# Designing a minibinder for a nitrate reductase delta subunit

The target was the nitrate reductase delta subunit of Carboxydocella, or possibly one domain of it, and the binder was a helical protein of 76 residues.

Target sequence: MNSEIWFELADALKEPEDWNYRDDYLEAFVHPKTRIIPVESLFRPWSEGEKTELPFARQKGYLLSDRALHMRELLNQYGLEIPPEMQETPDHLIIELEFLGFLLANGKGEEAKAFVGEHLDWVPELVENARGKLPADNRYLKVLQEIEAKIKEYFA

Starting binder: SDLLEKYKDDLDEVVEEAVEEMIELKKYIKDESILRFVVRSKLGQLPFKEYANKVALKLLEKKDEELYKIAYDIVN

Computed backbone of the complex, before any changes:
Amino acid sequence: MNSEIWFELADALKEPEDWNYRDDYLEAFVHPKTRIIPVESLFRPWSEGEKTELPFARQKGYLLSDRALHMRELLNQYGLEIPPEMQETPDHLIIELEFLGFLLANGKGEEAKAFVGEHLDWVPELVENARGKLPADNRYLKVLQEIEAKIKEYFA
Amino acid sequence: SDLLEKYKDDLDEVVEEAVEEMIELKKYIKDESILRFVVRSKLGQLPFKEYANKVALKLLEKKDEELYKIAYDIVN
């Protein structure tokens, strides 16, 4: 399975060197009213365990959910480092796509399928959130839609 | 930076929303370590780290000294 596409999609989410896309980047990821935050934890319950009775445990919108902690553990198991500026968001979409690419590049196809089901199942909800905030012609909305389509194409 | 001034009014609104949400959540959270975790999560979602201090000051303005001290400790 082609691993390069996943690194390319992760790179497409990063701040552009092409000034023509700078405004789209600011609109998608910086502007206080339109930005989206492509972090898995924000789209899933903070805790999925049965033990917690905290009032927000079943709510979305909190960083460092069980999903993020599991991502940190997965990265550690493979000896992969989290960028210093992303230590609080190991479940950022960029990191998750790069990890998927890493698994595929190292012949870990079974693990990649499990990973997609466990850690990329939130991508359709991210795309819907982005569609509600960004204009249809925003470059980064189109990248997110392509990511969703590629996950469906390769792992459906 | 120039982006902070450009987005000032929208950022002030986001700060107010974050403050109101934290005050509401505090009504349901008794454990300080859990409250600290919630505050850290909300501050980490701000588009600019510099606005975390504005959240702390707004909490003090709202007379929530507990949330102010938590936010202040996280910022400093």

The site consisted largely of loops. Binder helix 1 lay against target L26, H31, P32 and K33, while helix 2 crossed target W46, F56, Y62 and L63. All structures and binding outcomes here were computed, not measured. Each mutant was made from, and compared with, the best design up to that point, called the baseline.

## The surface around target Y62

The edits L25A and S33D together left predicted binding unchanged, and neither was kept. Binder L25 had only grazed target Y62, and alanine made no lasting contact. Position 33 had no steady partner as either serine or aspartate, so there was apparently little to lose.

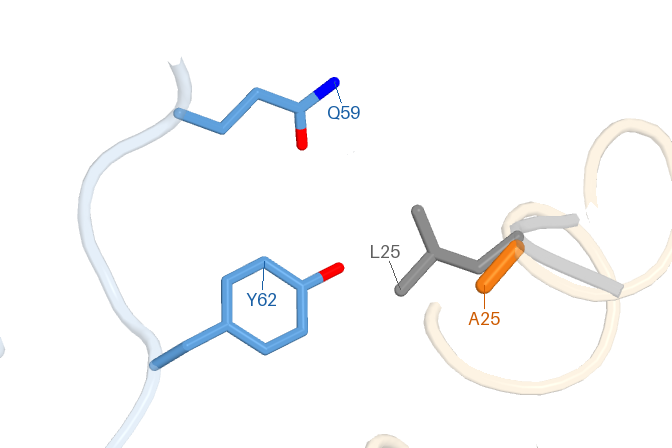
L25A near target Q59 and Y62, with the old side chain gray, the new one orange and target residues blue. Throughout, dashed lines are the polar contacts of just the one model drawn; the description keeps to bonds found in a majority of the models.

F37H, in helix 2, improved predicted binding and entered the baseline. Phenylalanine had simply rested against target W46. Histidine preserved that packing and added hydrogen bonds to W46 and the backbone of target L63. A ring with polar nitrogens seemed to suit this spot, even though binder K42 lost its hold on target G61 and Y62.

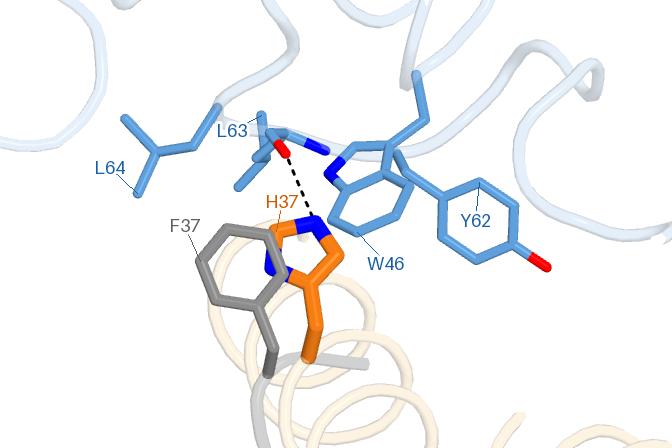
F37H among target W46, Y62, L63 and L64.

L25E, in helix 1, was predicted to diminish binding greatly and was discarded. The leucine had only brushed target F56 and Y62, too lightly to explain such a loss. The mutant could not be placed reliably on the target, leaving the cause unknown.

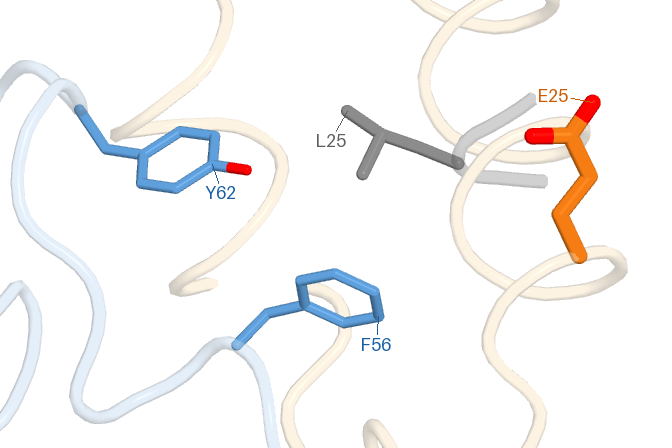
L25E laid onto the earlier pose, near target F56 and Y62.

With I34E, predicted binding stayed about the same, as did the baseline. Isoleucine had packed against target L54, and glutamate reached both L54 and F56. Its methylene groups may have supplied enough nonpolar surface to replace the isoleucine.

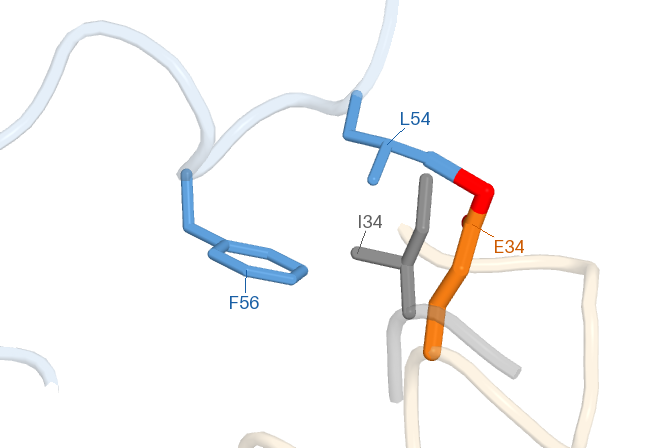
I34E beside target L54 and F56.

The pair K42D and Y51E was computed to be favorable, and both edits were carried forward. Binder K42 had been only marginally in touch with target G61 and Y62, and D42 found no steady partner. Position 51, in helix 3, had none before or after. The added negative charge may have suited nearby target K60, but contacts did not explain the gain, and neither edit could be credited alone.

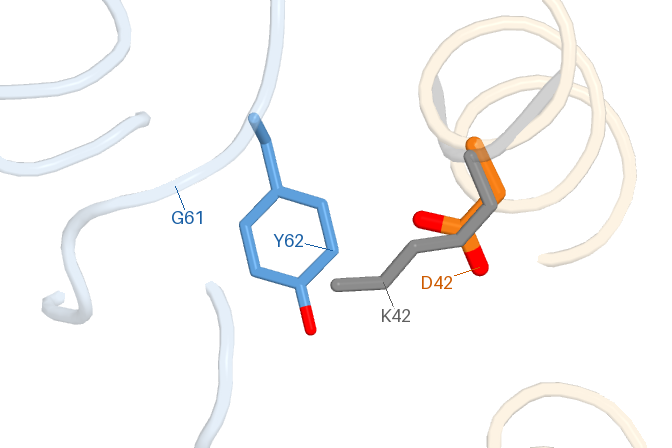
K42D near target G61 and Y62.

The reversion H37F reduced predicted binding, so histidine stayed. Phenylalanine still packed against target W46 and L64 and also reached Y62, but it could not hydrogen bond to W46 or the L63 backbone. Extra packing apparently did not compensate for those bonds.

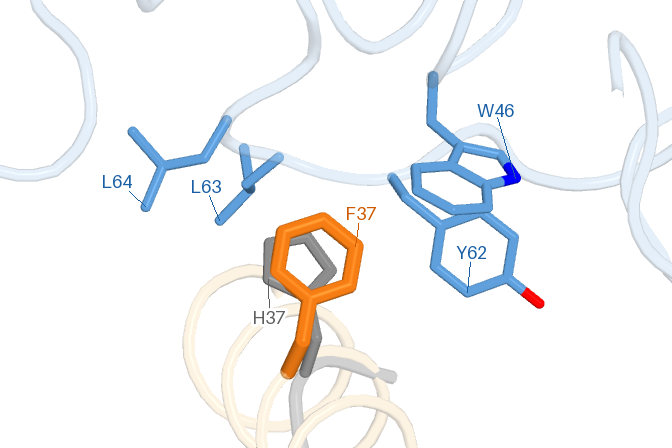
H37F among target W46, Y62, L63 and L64.

## Contacts with target P32 and L63

Combining Y7N and D10E in helix 1 sharply reduced predicted binding, and the pair was dropped. Binder Y7 had covered target H31 and P32, whereas the smaller asparagine lay against L26. Position 10 moved from target P32 and K33 to H31 and P32. The whole binder shifted, and its L11 left P32 for target V30. Losing the aromatic ring may have unseated the helix, although the longer acid could also have contributed.

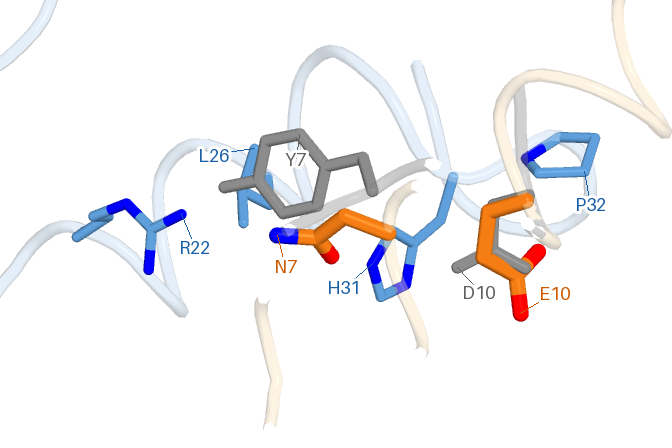
Y7N and D10E, with the old binder laid onto the new pose, near target R22, L26, H31 and P32.

L11A with S41T was computed to be strongly unfavorable and was also dropped. Binder L11 had touched target P32, while S41 had fitted against target Y62 and L63 and hydrogen bonded to the L63 backbone. No trustworthy pose emerged. Either the shortened leucine or threonine's extra methyl group could have been responsible.

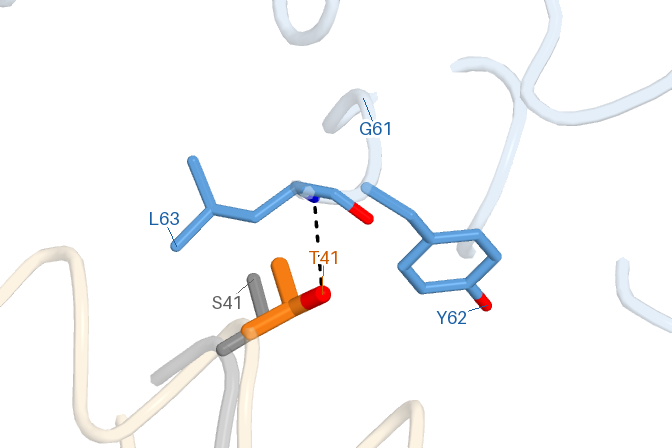
S41T beside target G61, Y62 and L63.

P47V, in the loop after helix 2, was predicted to diminish binding and was not kept. Proline had packed against target P32 and R35, and valine met V30 and R35 instead. Binder L46 lost its backbone hydrogen bond to R35, and binder I34 parted from target L54. Proline restricts the backbone, so it may have been holding this loop in a useful shape.

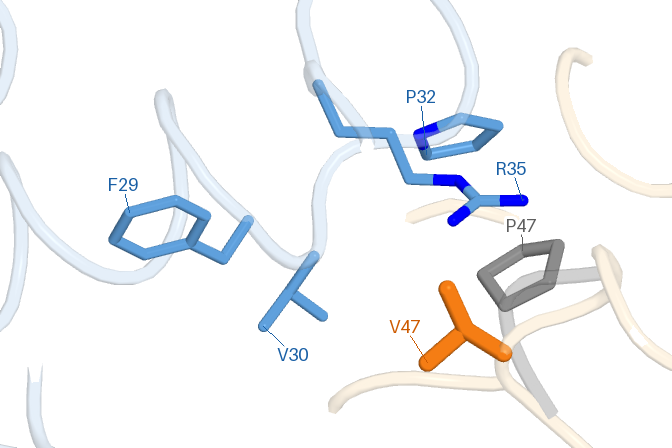
P47V among target F29, V30, P32 and R35.

Predicted binding fell steeply with S41L alone, which left the baseline as it was. The mutant had no dependable pose. Leucine lacks the hydroxyl needed to bond with the target L63 backbone, and its bulk probably did not fit the space that serine occupied beside target Y62.

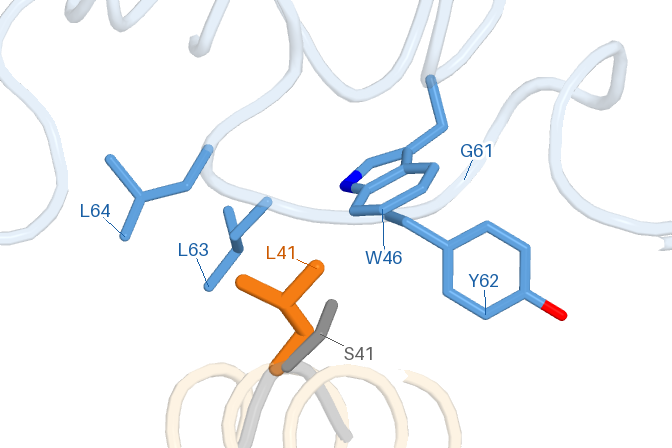
S41L laid onto the earlier pose, near target W46, G61, Y62, L63 and L64.

## The region of target F56, K60 and W46

L25E together with Y28E was predicted to boost binding, and this mutant became the baseline. Binder L25 had scarcely reached target Y62, and Y28 had lacked a steady partner. Both glutamates now lay against target F56, and E25 formed a salt bridge with target K60. The pose shifted as well: binder D10 left target K33 and gained a hydrogen bond to H31, while binder Y7 moved off H31 and P32.

L25E had fared very poorly before, so its effect evidently depended on context. Here it was accompanied by Y28E and the inherited K42D and Y51E, any of which might have helped the new arrangement.

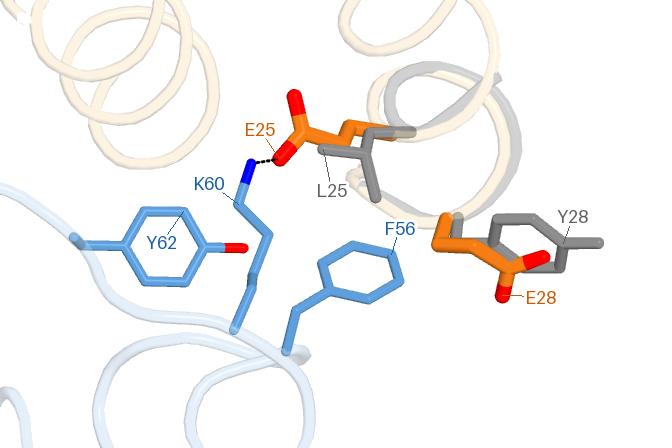
L25E and Y28E, with the old binder laid onto the new pose, near target F56, K60 and Y62.

On this baseline, H37F greatly reduced predicted binding and was again rejected. Histidine had packed against target W46, L54 and L64, with hydrogen bonds to W46 and the L63 backbone. Phenylalanine touched only W46 and Y62. Binder E28 lost target F56, and binder Y7 returned to target H31 and P32, suggesting that histidine helped hold the shifted pose.

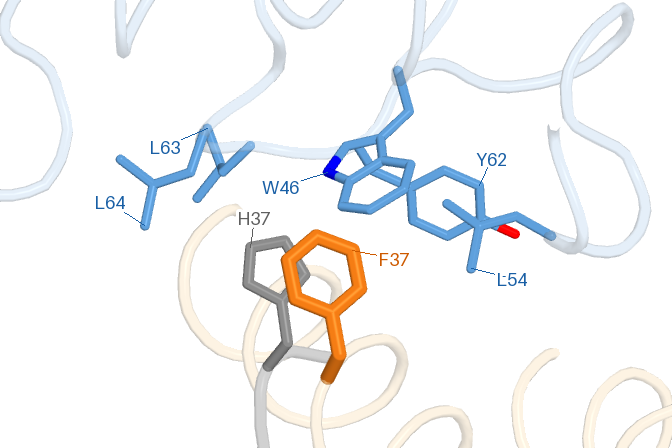
H37F among target W46, L54, Y62, L63 and L64.

The mutant carrying Y7H and E25M was computed to be highly unfavorable and was set aside. Binder Y7 had hydrogen bonded to target D23 and rested on L26, but the shorter histidine kept neither contact. Methionine at position 25 still met target F56, yet had no charge to pair with K60. Either loss, or both, could have caused the decline.

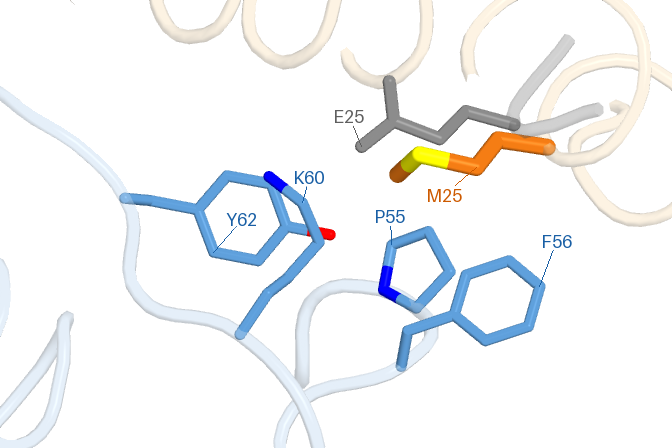
E25M near target P55, F56, K60 and Y62.

V14R with S41W also diminished predicted binding severely, leaving no credible pose, and was not adopted. Binder V14 had packed against target R35, so arginine there risked repulsion between like charges. Tryptophan removed serine's hydrogen bond to target L63 and probably crowded Y62. This agreed with S41L, although the two edits were not separated.

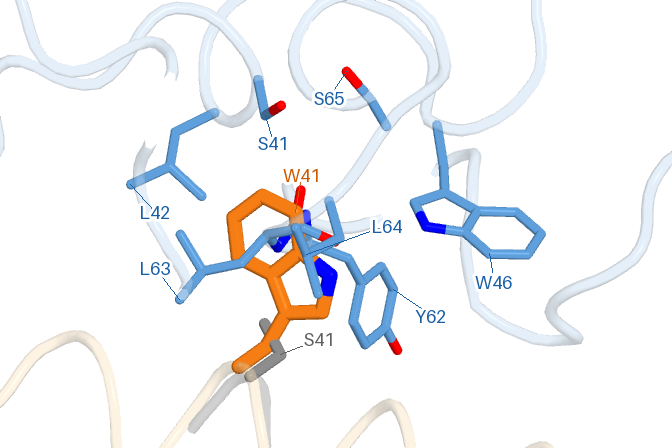
S41W laid onto the earlier pose, near target L42, W46, Y62, L63 and L64.

## Along binder helix 1

L3Q and D10M together made no appreciable difference to predicted binding and were not retained. Binder L3 had touched target E15, R22, Y25 and L26, whereas glutamine met W19. Methionine gave up the hydrogen bond from binder D10 to target H31 but packed against L26, V30 and H31. Gains and losses may have balanced.

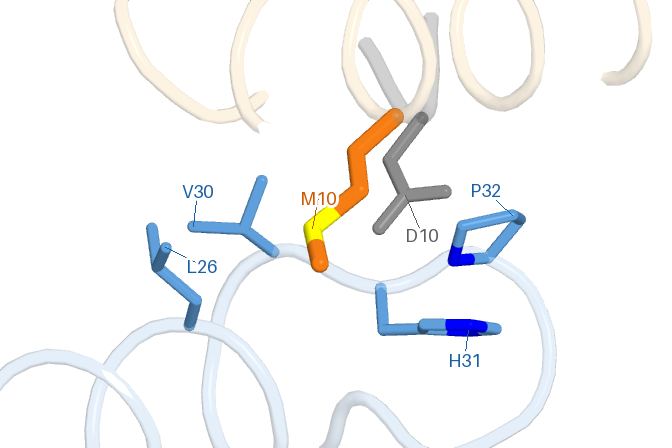
D10M among target L26, V30, H31 and P32.

Predicted binding was reduced by E13I, so glutamate remained. Both side chains packed against target P32, and the direct contact therefore explained little. Elsewhere, binder V14 lost target R35 and binder F48 lost target L26, while other contacts formed. The branched isoleucine may have subtly altered how the helix sat.

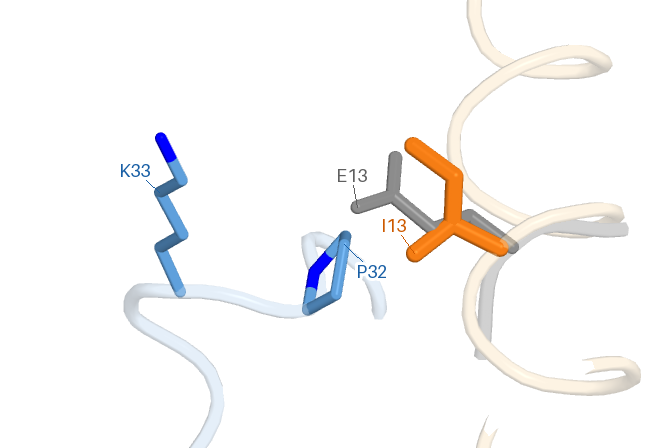
E13I beside target P32 and K33.

## The resulting interface

The best design overall carried L25E, Y28E, F37H, K42D and Y51E. Its predicted binding was greatly improved over the start, and its interface was modelled with confidence.

Final binder: SDLLEKYKDDLDEVVEEAVEEMIEEKKEIKDESILRHVVRSDLGQLPFKEEANKVALKLLEKKDEELYKIAYDIVN

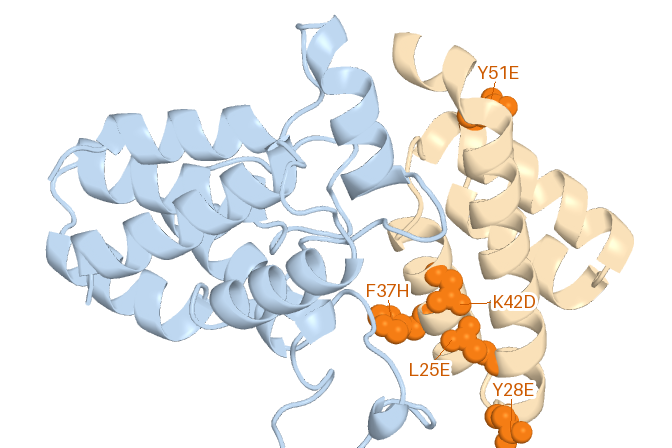
The whole final complex, with the target pale blue, the binder pale orange and side chains that differ from the start as orange spheres.

The predictions most clearly favored two features of binder helix 2: histidine at 37, bonding to target W46 and the L63 backbone, and a small serine at 41, bonding to that same backbone. They also favored acidic side chains around target K60 and F56. Binder E21, E25 and D42 all formed salt bridges with K60 in the final model, and E25 and E28 packed against F56, although glutamate at 25 helped only in combination with other edits.

Elsewhere, the predictions favored keeping proline at binder position 47, glutamate at 13 and probably tyrosine at 7, which was only ever changed alongside another residue. Positions 3, 10, 33 and 34 appeared more tolerant. The main things to avoid were extra bulk at 41 and greasy replacements for side chains whose hydrogen bonds anchored helix 2.